# Antibody Fv design against an Xcc1710-like domain protein

The target is an Xcc1710-like domain-containing protein from Gammaproteobacteria; the sequence used may be a single domain of it. The binding site spans a helix, neighboring strands and several loops, including the N-terminus.

Target sequence: MKFSADLIDSPYLITAYEAGRIRLGEETLEHNLLLMPERLREPWPVQAIGELTPEMLEQFIAHRPDVVLFGTGAQQQFPPPALFAPLMKAGIGHEVMSTAAACRTYNILMGEGRPVLAALIL

Starting Fv: VH: EVQLVESGGGVVQPGRSLRLSCAASGFTGSYSENHWVRQAPGKGPEWVAVIIYSIGLIHSADSVKGRFTISRDNSFNTLYLQMNSLGPEDTAVYYCARYDYVSDGDRYELDEMFWGQGTLVTVSS VL: QSVLTQPPSVSGAPGQRVTISCTGSSSNIGDGDEVHWYQQLPGRAPKLLIFDNNKRPSGVPDRFSGSKSGTSASLAITGLQTEDEAYYYCQSYPLDLDGEVFGGGTKVTVL

Predicted starting complex, target first:
């Protein structure tokens, strides 16, 4: 999929990624990130995927995504499957993947106009 | 021991259809990003399609869009490629590929891609 | 949209070092896309040789190494052996997703 000119200018489009660094539009960030097209772009004060809590997932659900992506960064640990029960009950798809894969997947879903929430550890 | 085994290739006439299968075994990870990649004789590989079943993502190359459909069995062990309206340009070895889950103690690598042995599709009159 | 460019062939004597370039653009390798390398022996499927620019899967000898700089990547083979005669492909997976992008391949000939 190729991005339209309007999408290319978005400050919500991931234009580069490497360990510890992400570029959104023309801005480079070095902190962990919650990202949702046109709706959410803020620091995520989580250092590892194992720090996820049910309260965090309820806050994600409140943003009304149809998909949540968890980018695990360089240290890849999987939370207990039971943690994701709130997402499953809400009918929200989710996947735990490397942050590089999450960036690619986010851009595809953004390009399709889907309300994706990416929770990224850089 | 991880394995990906493609099947369903063969010789078909232009305009016909084929369905390829890919059986996966030995994978222990939760990753579900699956691909088809093809390689025409004497050429480099060409990506065909991807499915990430858990998030309902299906995406395919412009060259096959509308003709090829990637899908996955509910058991999560079998990947398919339905190929319609085949032409001579679709002649290739078709590989399934999957990101490998590799564990080493309390660390693992998620971005390795594992390939099957391929199945040959020949479109000829 | 970018094509990854590789030399069509390189050659070396047994024991020598050869390098294979993979040249992309600012829209693929240059925007941080990871580069992977595959070895394809005659009549065989491609086999992953290097992933994430410079990491080796289990079982790949340390005489194979990869690097990335700017808009280009490089595969080096040291201590060249006759069984290294094969085709080598670079691959990236761009953020603006037209799917995985492969180079055209480099034939390594062992003299």
């Amino acid at each position: 999929m190729k991005f339209s000119a309007d999408l290319i200018d978005s400050p919500y489009l991931i234009t580069a990624y490497e360990a510890g660094r992400i570029r959104l539009g023309e801005e480079t960030l070095e902190h962990n990130l919650l990202l949702m097209p046109e709706r959410l772009r803020e620091p995520w004060p989580v250092q590892a995927i194992g720090e996820l809590t049910p309260e965090m997932l309820e806050q994600f659900i409140a943003h009304r995504p149809d998909v949540v992506l968890f980018g695990t960064g360089a240290q890849q640990q999987f939370p207990p499957p039971a943690l994701f029960a709130p997402l499953m009950k809400a009918g929200i798809g989710h996947e735990v993947m490397s942050t590089a894969a999450a960036c690619r997947t986010y851009n595809i879903l953004m390009g399709e106009g889907r309300p994706v929430l990416a929770a990224l550890i850089l | 021991e991880v394995q990906l085994v493609e099947s369903g290739g063969g010789v078909v006439q232009p305009g016909r259809s084929l369905r390829l299968s890919c059986a996966a075994s030995g994978f222990t990870g939760s990753y579900s990003e699956n691909h088809w990649v093809r390689q025409a004789p004497g050429k480099g590989p060409e990506w065909v399609a991807v499915i990430i079943y858990s998030i309902g993502l299906i995406h395919s190359a412009d060259s096959v869009k509308g003709r090829f459909t990637i899908s996955r069995d509910n058991s999560f062990n079998t990947l398919y490629l339905q190929m319609n309206s085949l032409g001579p340009e679709d002649t290739a070895v078709y590989y399934c590929a999957r990101y490998d889950y590799v564990s080493d103690g309390d660390r693992y690598e998620l971005d390795e891609m594992f390939w099957g042995q391929g199945t040959l599709v020949t479109v000829s009159s | 949209q970018s094509v990854l460019t590789q030399p069509p062939s390189v050659s070396g004597a047994p024991g020598q070092r050869v390098t294979i370039s993979c040249t992309g653009s600012s829209s693929n390798i240059g925007d941080g896309d990871e580069v992977h390398w595959y070895q394809q022996l005659p009549g065989r499927a491609p086999k992953l040789l290097i992933f994430d620019n410079n990491k080796r899967p289990s079982g790949v000898p340390d005489r194979f190494s990869g690097s990335k700089s700017g808009t280009s990547a490089s595969l080096a083979i040291t201590g060249l052996q006759t069984e290294d005669e094969a085709y080598y492909y670079c691959q990236s997976y761009p953020l603006d997703l037209d799917g995985e992008v492969f180079g055209g391949g480099t034939k390594v000939t062992v003299l």

HC and LC mark the binder's heavy and light chains, numbered sequentially along each chain rather than by an antibody scheme. All structures and effects on binding come from modeling, and none has been tested experimentally. Each variant is made from and compared with the reference, the best design up to that point, which is initially the starting Fv.

Variant 1. HC I52->T / LC D98->Y. HC I52, in CDR-H2, grazes target T105, while LC D98, in CDR-L3, rests against target K2. Computed binding drops sharply, and the model finds no reliable placement for the Fv. Making CDR-H2 more polar or losing an acid beside a lysine could be responsible; this pair cannot distinguish them.

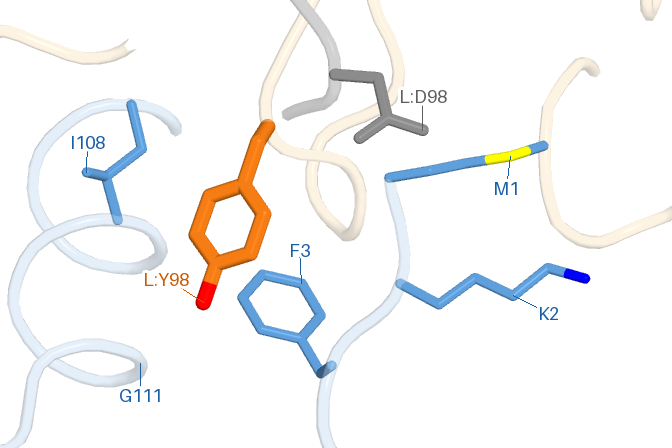
LC D98->Y near target M1, K2, F3 and I108, with the old side chain in gray, the new one in orange and target residues in blue. These views use one predicted model apiece and draw its polar contacts as dashes; the discussion ignores those that don't recur across predictions.

Variant 2. HC I55->T. This CDR-H2 isoleucine nestles among target V67, L69, H94 and E95, and its backbone hydrogen-bonds to target R114. The variant is predicted to bind much more weakly, with no dependable binding geometry. Threonine keeps the branched shape but is smaller and carries a hydroxyl, probably a poor match for the nonpolar surface of V67 and L69.

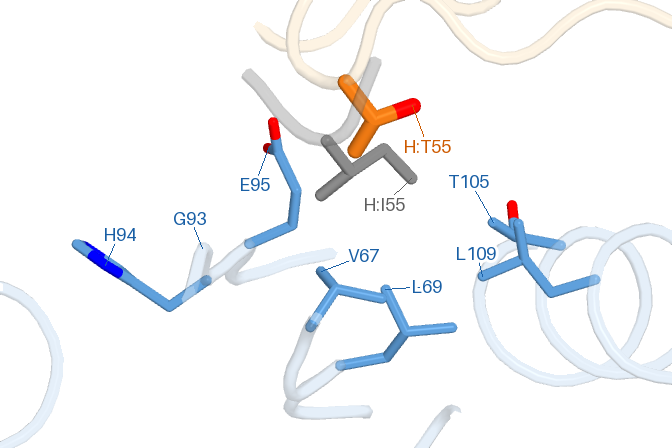
HC I55->T among target V67, L69, H94 and E95.

Variant 3. HC I55->V / HC L57->D. HC I55 occupies the patch just described, and HC L57 lies against I108 and L109 on the target helix. Together the substitutions are predicted to impair binding severely, leaving the complex uncertain. Valine may underfill the patch, and aspartate would put a charge against hydrocarbon side chains, though neither is tested alone.

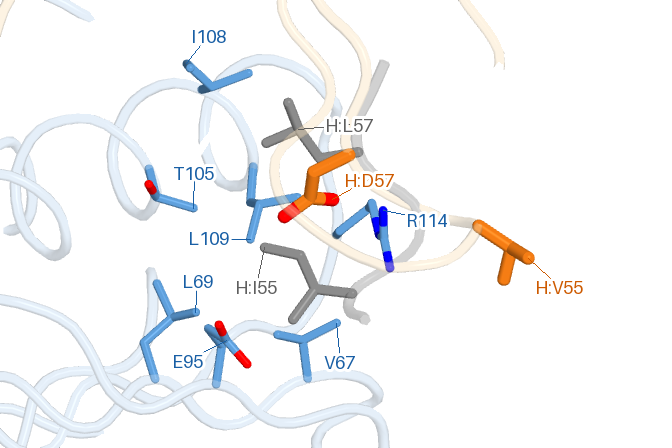
HC I55->V / HC L57->D overlaid on the reference pose, with target V67, L69, I108 and L109.

Variant 4. HC I52->T / LC G32->Y / LC D98->W. The original residues make light contact with target T105, light contact with target Y17, and contact with target K2, respectively. Computed binding falls steeply, and no credible complex emerges. HC I52->T is shared with variant 1, which makes it a suspect, but both variants also put an aromatic ring at LC 98.

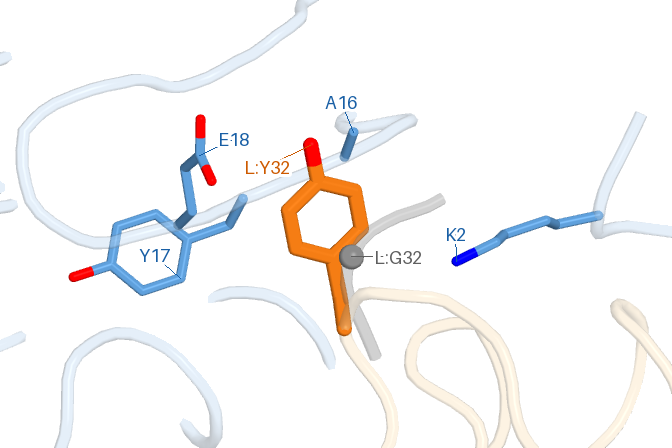
LC G32->Y beside target A16, Y17 and E18.

Variant 5. HC I55->Y. The isoleucine in question contacts target V67, L69, H94 and E95. With tyrosine, the Fv is predicted to bind far more weakly and cannot be placed with confidence. Since both a smaller and a larger side chain fare badly on their own, the patch seems to select for shape as well as nonpolar character.

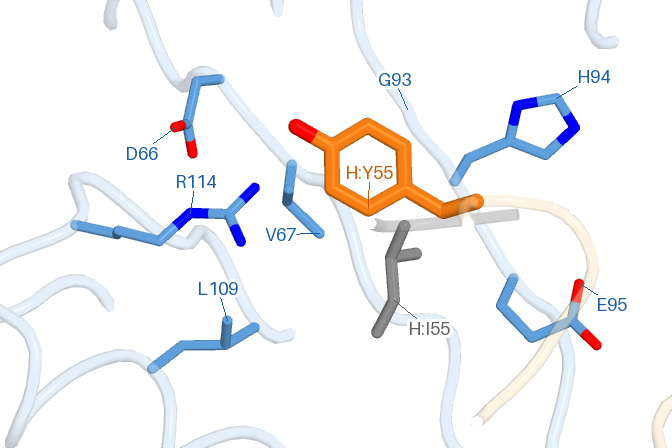
HC I55->Y overlaid on the reference pose, near target V67, H94, E95 and R114.

Variant 6. HC I55->K / LC D31->S. HC I55 sits against the target V67/L69 patch, and LC D31, in CDR-L1, forms a main-chain hydrogen bond with target Y17. Computed binding goes down a long way, without a trustworthy pose. Lysine might in principle pair with target E95, but it also brings charge to a largely nonpolar spot. The earlier results make HC 55 the likelier cause.

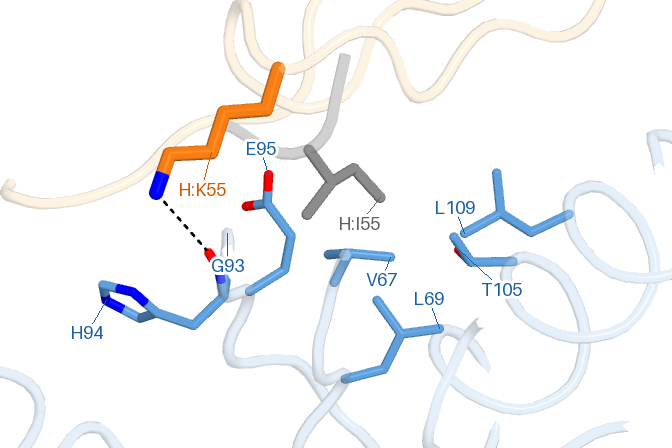
HC I55->K with target V67, L69, E95 and L109.

Variant 7. LC E100->Q. This CDR-L3 glutamate has no persistent contact with the target. The substitution is predicted to improve binding, and the variant becomes the reference. The glutamine makes no lasting contact either, although LC D31 gains a salt bridge to target R23. Removing a negative charge may act indirectly on the loops; the local contacts do not explain the gain.

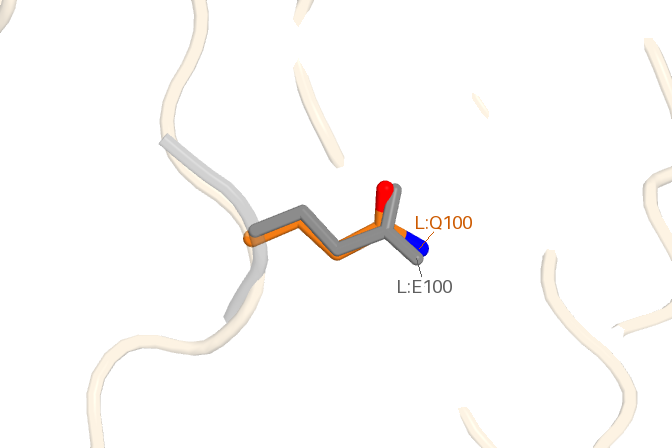
LC E100->Q, with no target residue close enough to be drawn.

Variant 8. HC L57->W / HC Y108->M. HC L57 meets target I108 and L109, while HC Y108, in CDR-H3, lies against target Q76 and F78. A large loss of binding is predicted, and the model does not settle on a complex. Tryptophan may be too bulky for the helix face, or the tyrosine ring may be missed. Both variants that alter HC L57 fare badly, but each carries another substitution.

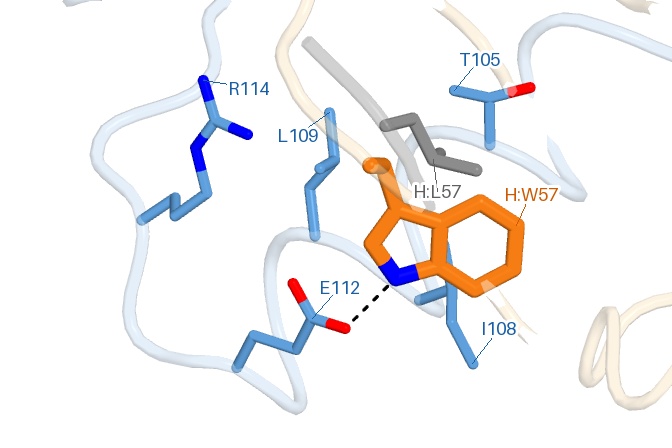
HC L57->W near target T105, I108, L109 and E112.

Variant 9. LC D31->A / LC G32->T. In the reference, LC D31 forms the salt bridge with target R23 and LC G32 only brushes target Y17. Computed binding goes up, and both substitutions are carried forward. LC A31 restores the main-chain hydrogen bond to Y17, while LC T32 still makes only slight contact. HC H59 gains contact with target I108 and a hydrogen bond to target E112, as LC L97 leaves target F3 and I108. The R23 salt bridge appears dispensable, and the pair may help by settling CDR-L1 against the target strand.

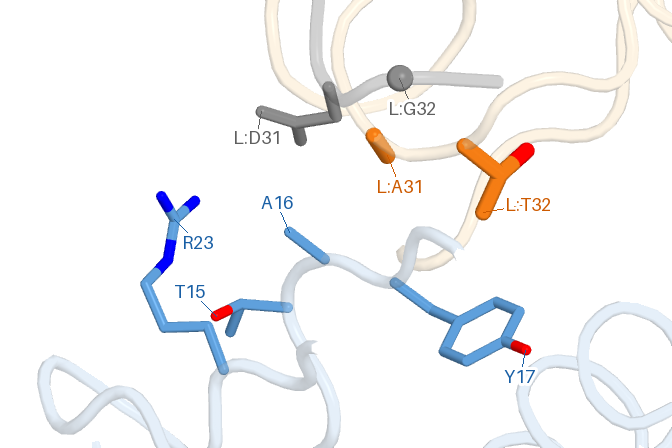
LC D31->A / LC G32->T with target A16, Y17 and R23.

Variant 10. HC H59->Y / LC D98->Y. HC H59 touches target I108 and hydrogen-bonds to target E112; LC D98 now touches target M1 and I108 and hydrogen-bonds to the M1 backbone. Computed binding is about the same, so the reference stays. HC Y59 only skims M1 and E112, LC Y98 keeps the I108 contact, and the salt bridge from HC E33 to target R104 disappears. Tolerance of LC Y98 here points toward HC I52->T as the problem in variant 1, although the background differs.

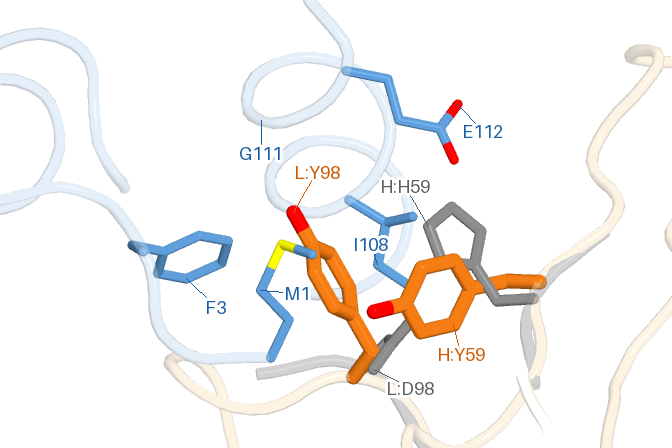
HC H59->Y / LC D98->Y near target M1, I108 and E112.

Variant 11. HC G105->P / LC D96->S. HC G105, in CDR-H3, makes no regular target contact, and LC D96 shares a main-chain hydrogen bond with target F3. The pair is predicted to leave binding essentially unchanged and is not kept. The proline stays off the target, and the serine only grazes F3. HC H59 loses target E112, while HC Y31 gains a hydrogen bond to target H94 and LC L97 returns to F3, so losses and gains may cancel.

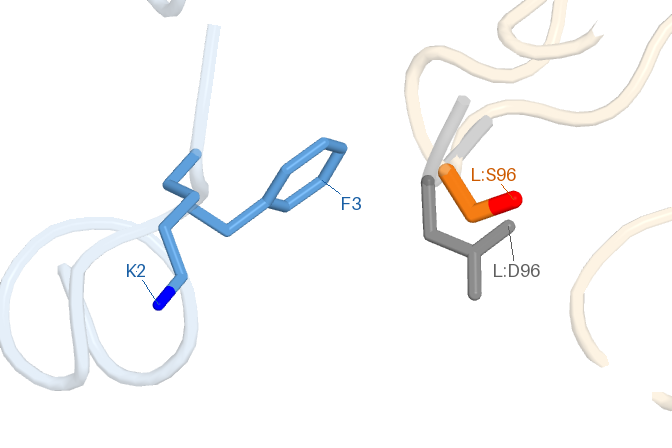
LC D96->S beside target K2 and F3.

Variant 12. HC G56->T / HC I58->K / HC Y101->H. The HC G56 backbone hydrogen-bonds to target R114, HC I58 brushes target E112, and HC Y101 contacts target M97 and hydrogen-bonds to the backbone of target S98. Computed binding holds level, and the reference stands. HC T56 keeps the R114 bond, as a backbone interaction allows, and HC K58 forms no salt bridge with E112. HC H101 lies against target F78 instead, and HC L57 loses target L109. These positions seem less demanding than HC 55.

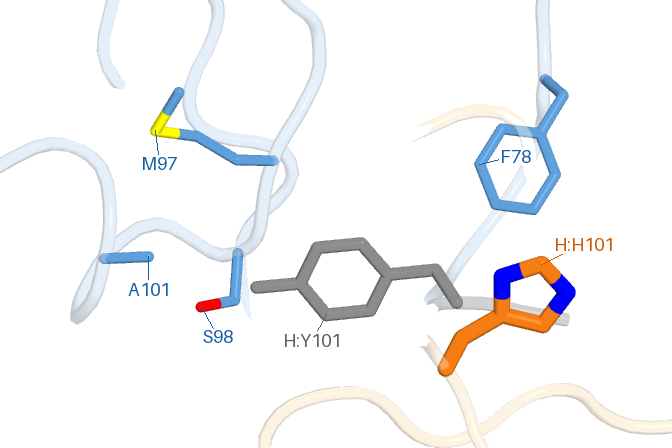
HC Y101->H with target F78, M97, S98 and A101.

Variant 13. HC Y31->T / HC Y108->W. HC Y31, in CDR-H1, covers target E95 and M97, and HC Y108 meets target F78. No clear change in binding is predicted, and neither substitution is retained. The threonine hydrogen-bonds to E95, perhaps offsetting the lost ring, while the tryptophan just reaches target Q75. The HC 108 contact with F78 thus looks optional, which shifts suspicion in variant 8 toward HC L57->W.

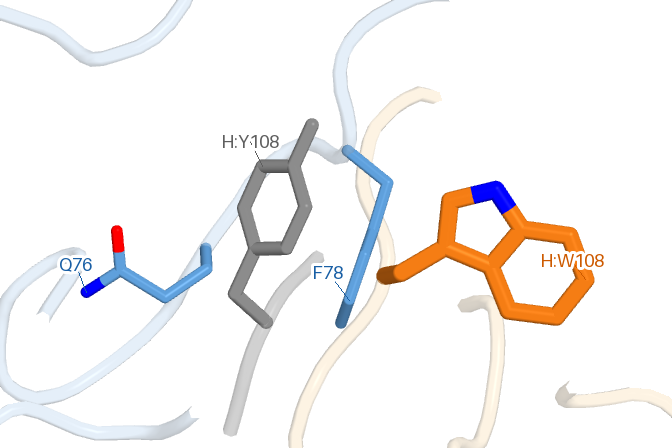
HC Y108->W near target Q76 and F78, with the reference binder overlaid on the new pose.

Variant 14. LC Y93->L. This CDR-L3 tyrosine lies against target R104. The variant is predicted to bind about as tightly as the reference, which remains in place. Leucine keeps the R104 contact, suggesting that nonpolar bulk along the arginine suffices. The HC E33 salt bridge to R104 and the HC H59 bond to target E112 are lost, while LC L97 regains target F3 and I108.

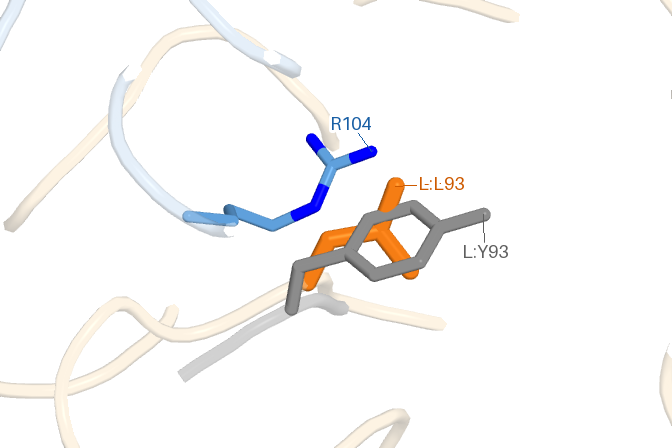
LC Y93->L against target R104.

Variant 15. LC A31->F / LC D96->Y. Both original residues make main-chain hydrogen bonds, LC A31 with target Y17 and LC D96 with target F3. Computed binding goes down, and the variant is dropped. LC F31 has no stable contact, and LC Y96 leans on target F3 and T15 without the hydrogen bond. LC T32 picks up the Y17 backbone, but HC H59 loses target I108 and E112. One or both rings may displace loops that otherwise lie close to the target backbone.

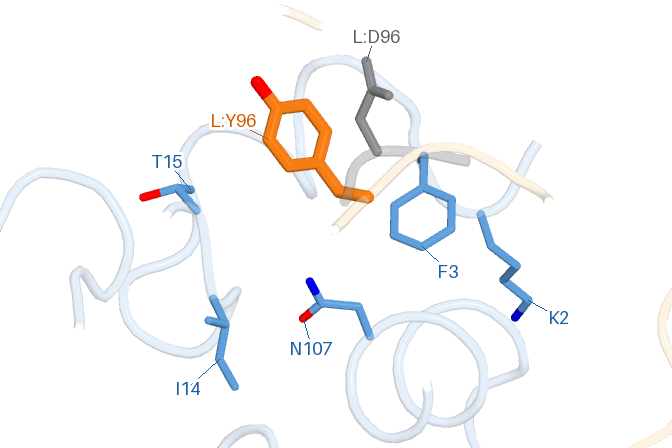
LC D96->Y near target F3, I14 and T15.

Variant 16. HC G105->S / LC Y93->F / LC L95->F. HC G105 has no consistent contact, and LC Y93 meets target R104. LC L95 sits among target I14, T15, A16, C103 and R104, with a backbone hydrogen bond to target N107. This variant is predicted to bind more tightly and becomes the reference. HC S105 stays clear of the target, LC F93 keeps R104, and LC F95 retains the leucine's contacts while also reaching target Y17. HC Y31 shifts from target M97 toward H94 and V96, and HC Y108 leaves target F78. Fuller occupation of the space between strand and helix by LC F95 is a plausible cause, though no variant isolates it.

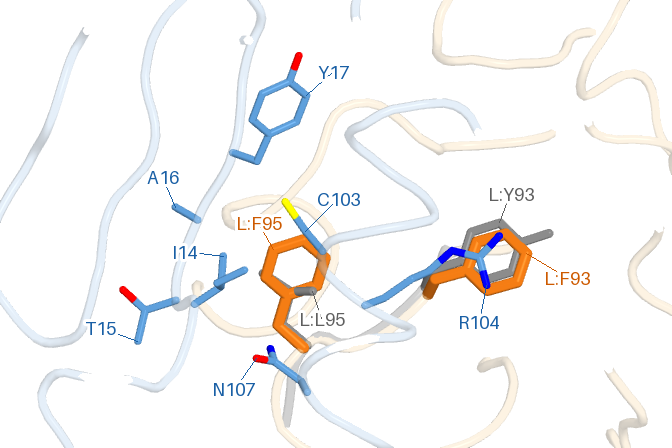
LC Y93->F / LC L95->F with target I14, T15, A16, Y17, C103 and R104.

Variant 17. HC S32->G. This CDR-H1 serine is in marginal contact with target E95. Computed binding hardly moves, and the serine is kept. The glycine backbone hydrogen-bonds to E95, but HC Y99 loses its hydrogen bond to target R104, possibly an even trade.

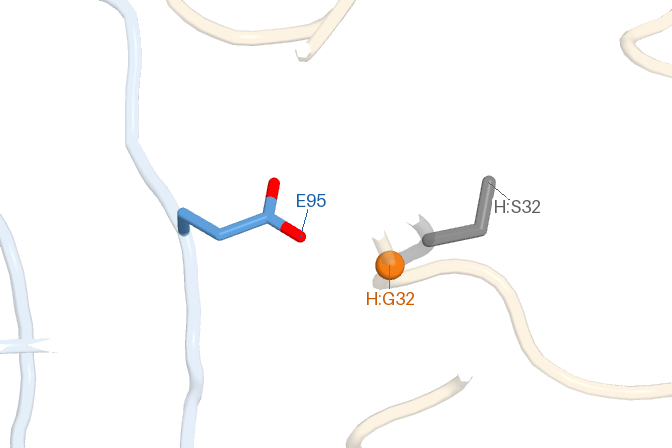
HC S32->G beside target E95.

The best design overall is variant 16, which carries HC G105->S and LC D31->A / G32->T / Y93->F / L95->F / E100->Q. It is predicted to bind far more tightly than the starting Fv, with a confidently modeled interface.

Final Fv: VH: EVQLVESGGGVVQPGRSLRLSCAASGFTGSYSENHWVRQAPGKGPEWVAVIIYSIGLIHSADSVKGRFTISRDNSFNTLYLQMNSLGPEDTAVYYCARYDYVSDSDRYELDEMFWGQGTLVTVSS VL: QSVLTQPPSVSGAPGQRVTISCTGSSSNIGATDEVHWYQQLPGRAPKLLIFDNNKRPSGVPDRFSGSKSGTSASLAITGLQTEDEAYYYCQSFPFDLDGQVFGGGTKVTVL

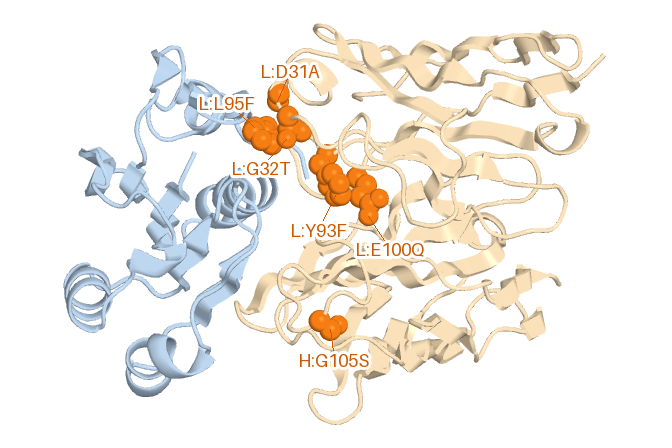
The final complex, with the target in pale blue, the binder in pale orange and side chains that differ from the start as orange spheres.

The predictions favor a binder with nonpolar anchors on either side of the target helix. The clearest preference is for isoleucine at HC 55, against target V67, L69 and H94. Leucine at HC 57, against target I108 and L109, and isoleucine at HC 52 also look worth keeping, although the evidence comes from combined substitutions. On the other side, the best design puts phenylalanine at LC 95, between target I14–Y17 and C103/R104.

Target R104 is met by a nonpolar side chain at LC 93, aromatic or aliphatic, and by salt bridges from HC E33 and LC E34, though the HC E33 bridge can lapse with little predicted cost. Main-chain hydrogen bonds run from LC 31 to target Y17 and from LC 96 to target F3, and the models favor compact side chains at these positions, along with glutamine over glutamate at LC 100. They disfavor polar, charged or oversized residues at HC 55 and, less certainly, charge or extra bulk at HC 57, threonine at HC 52, and aromatic rings at LC 31 and LC 96 together.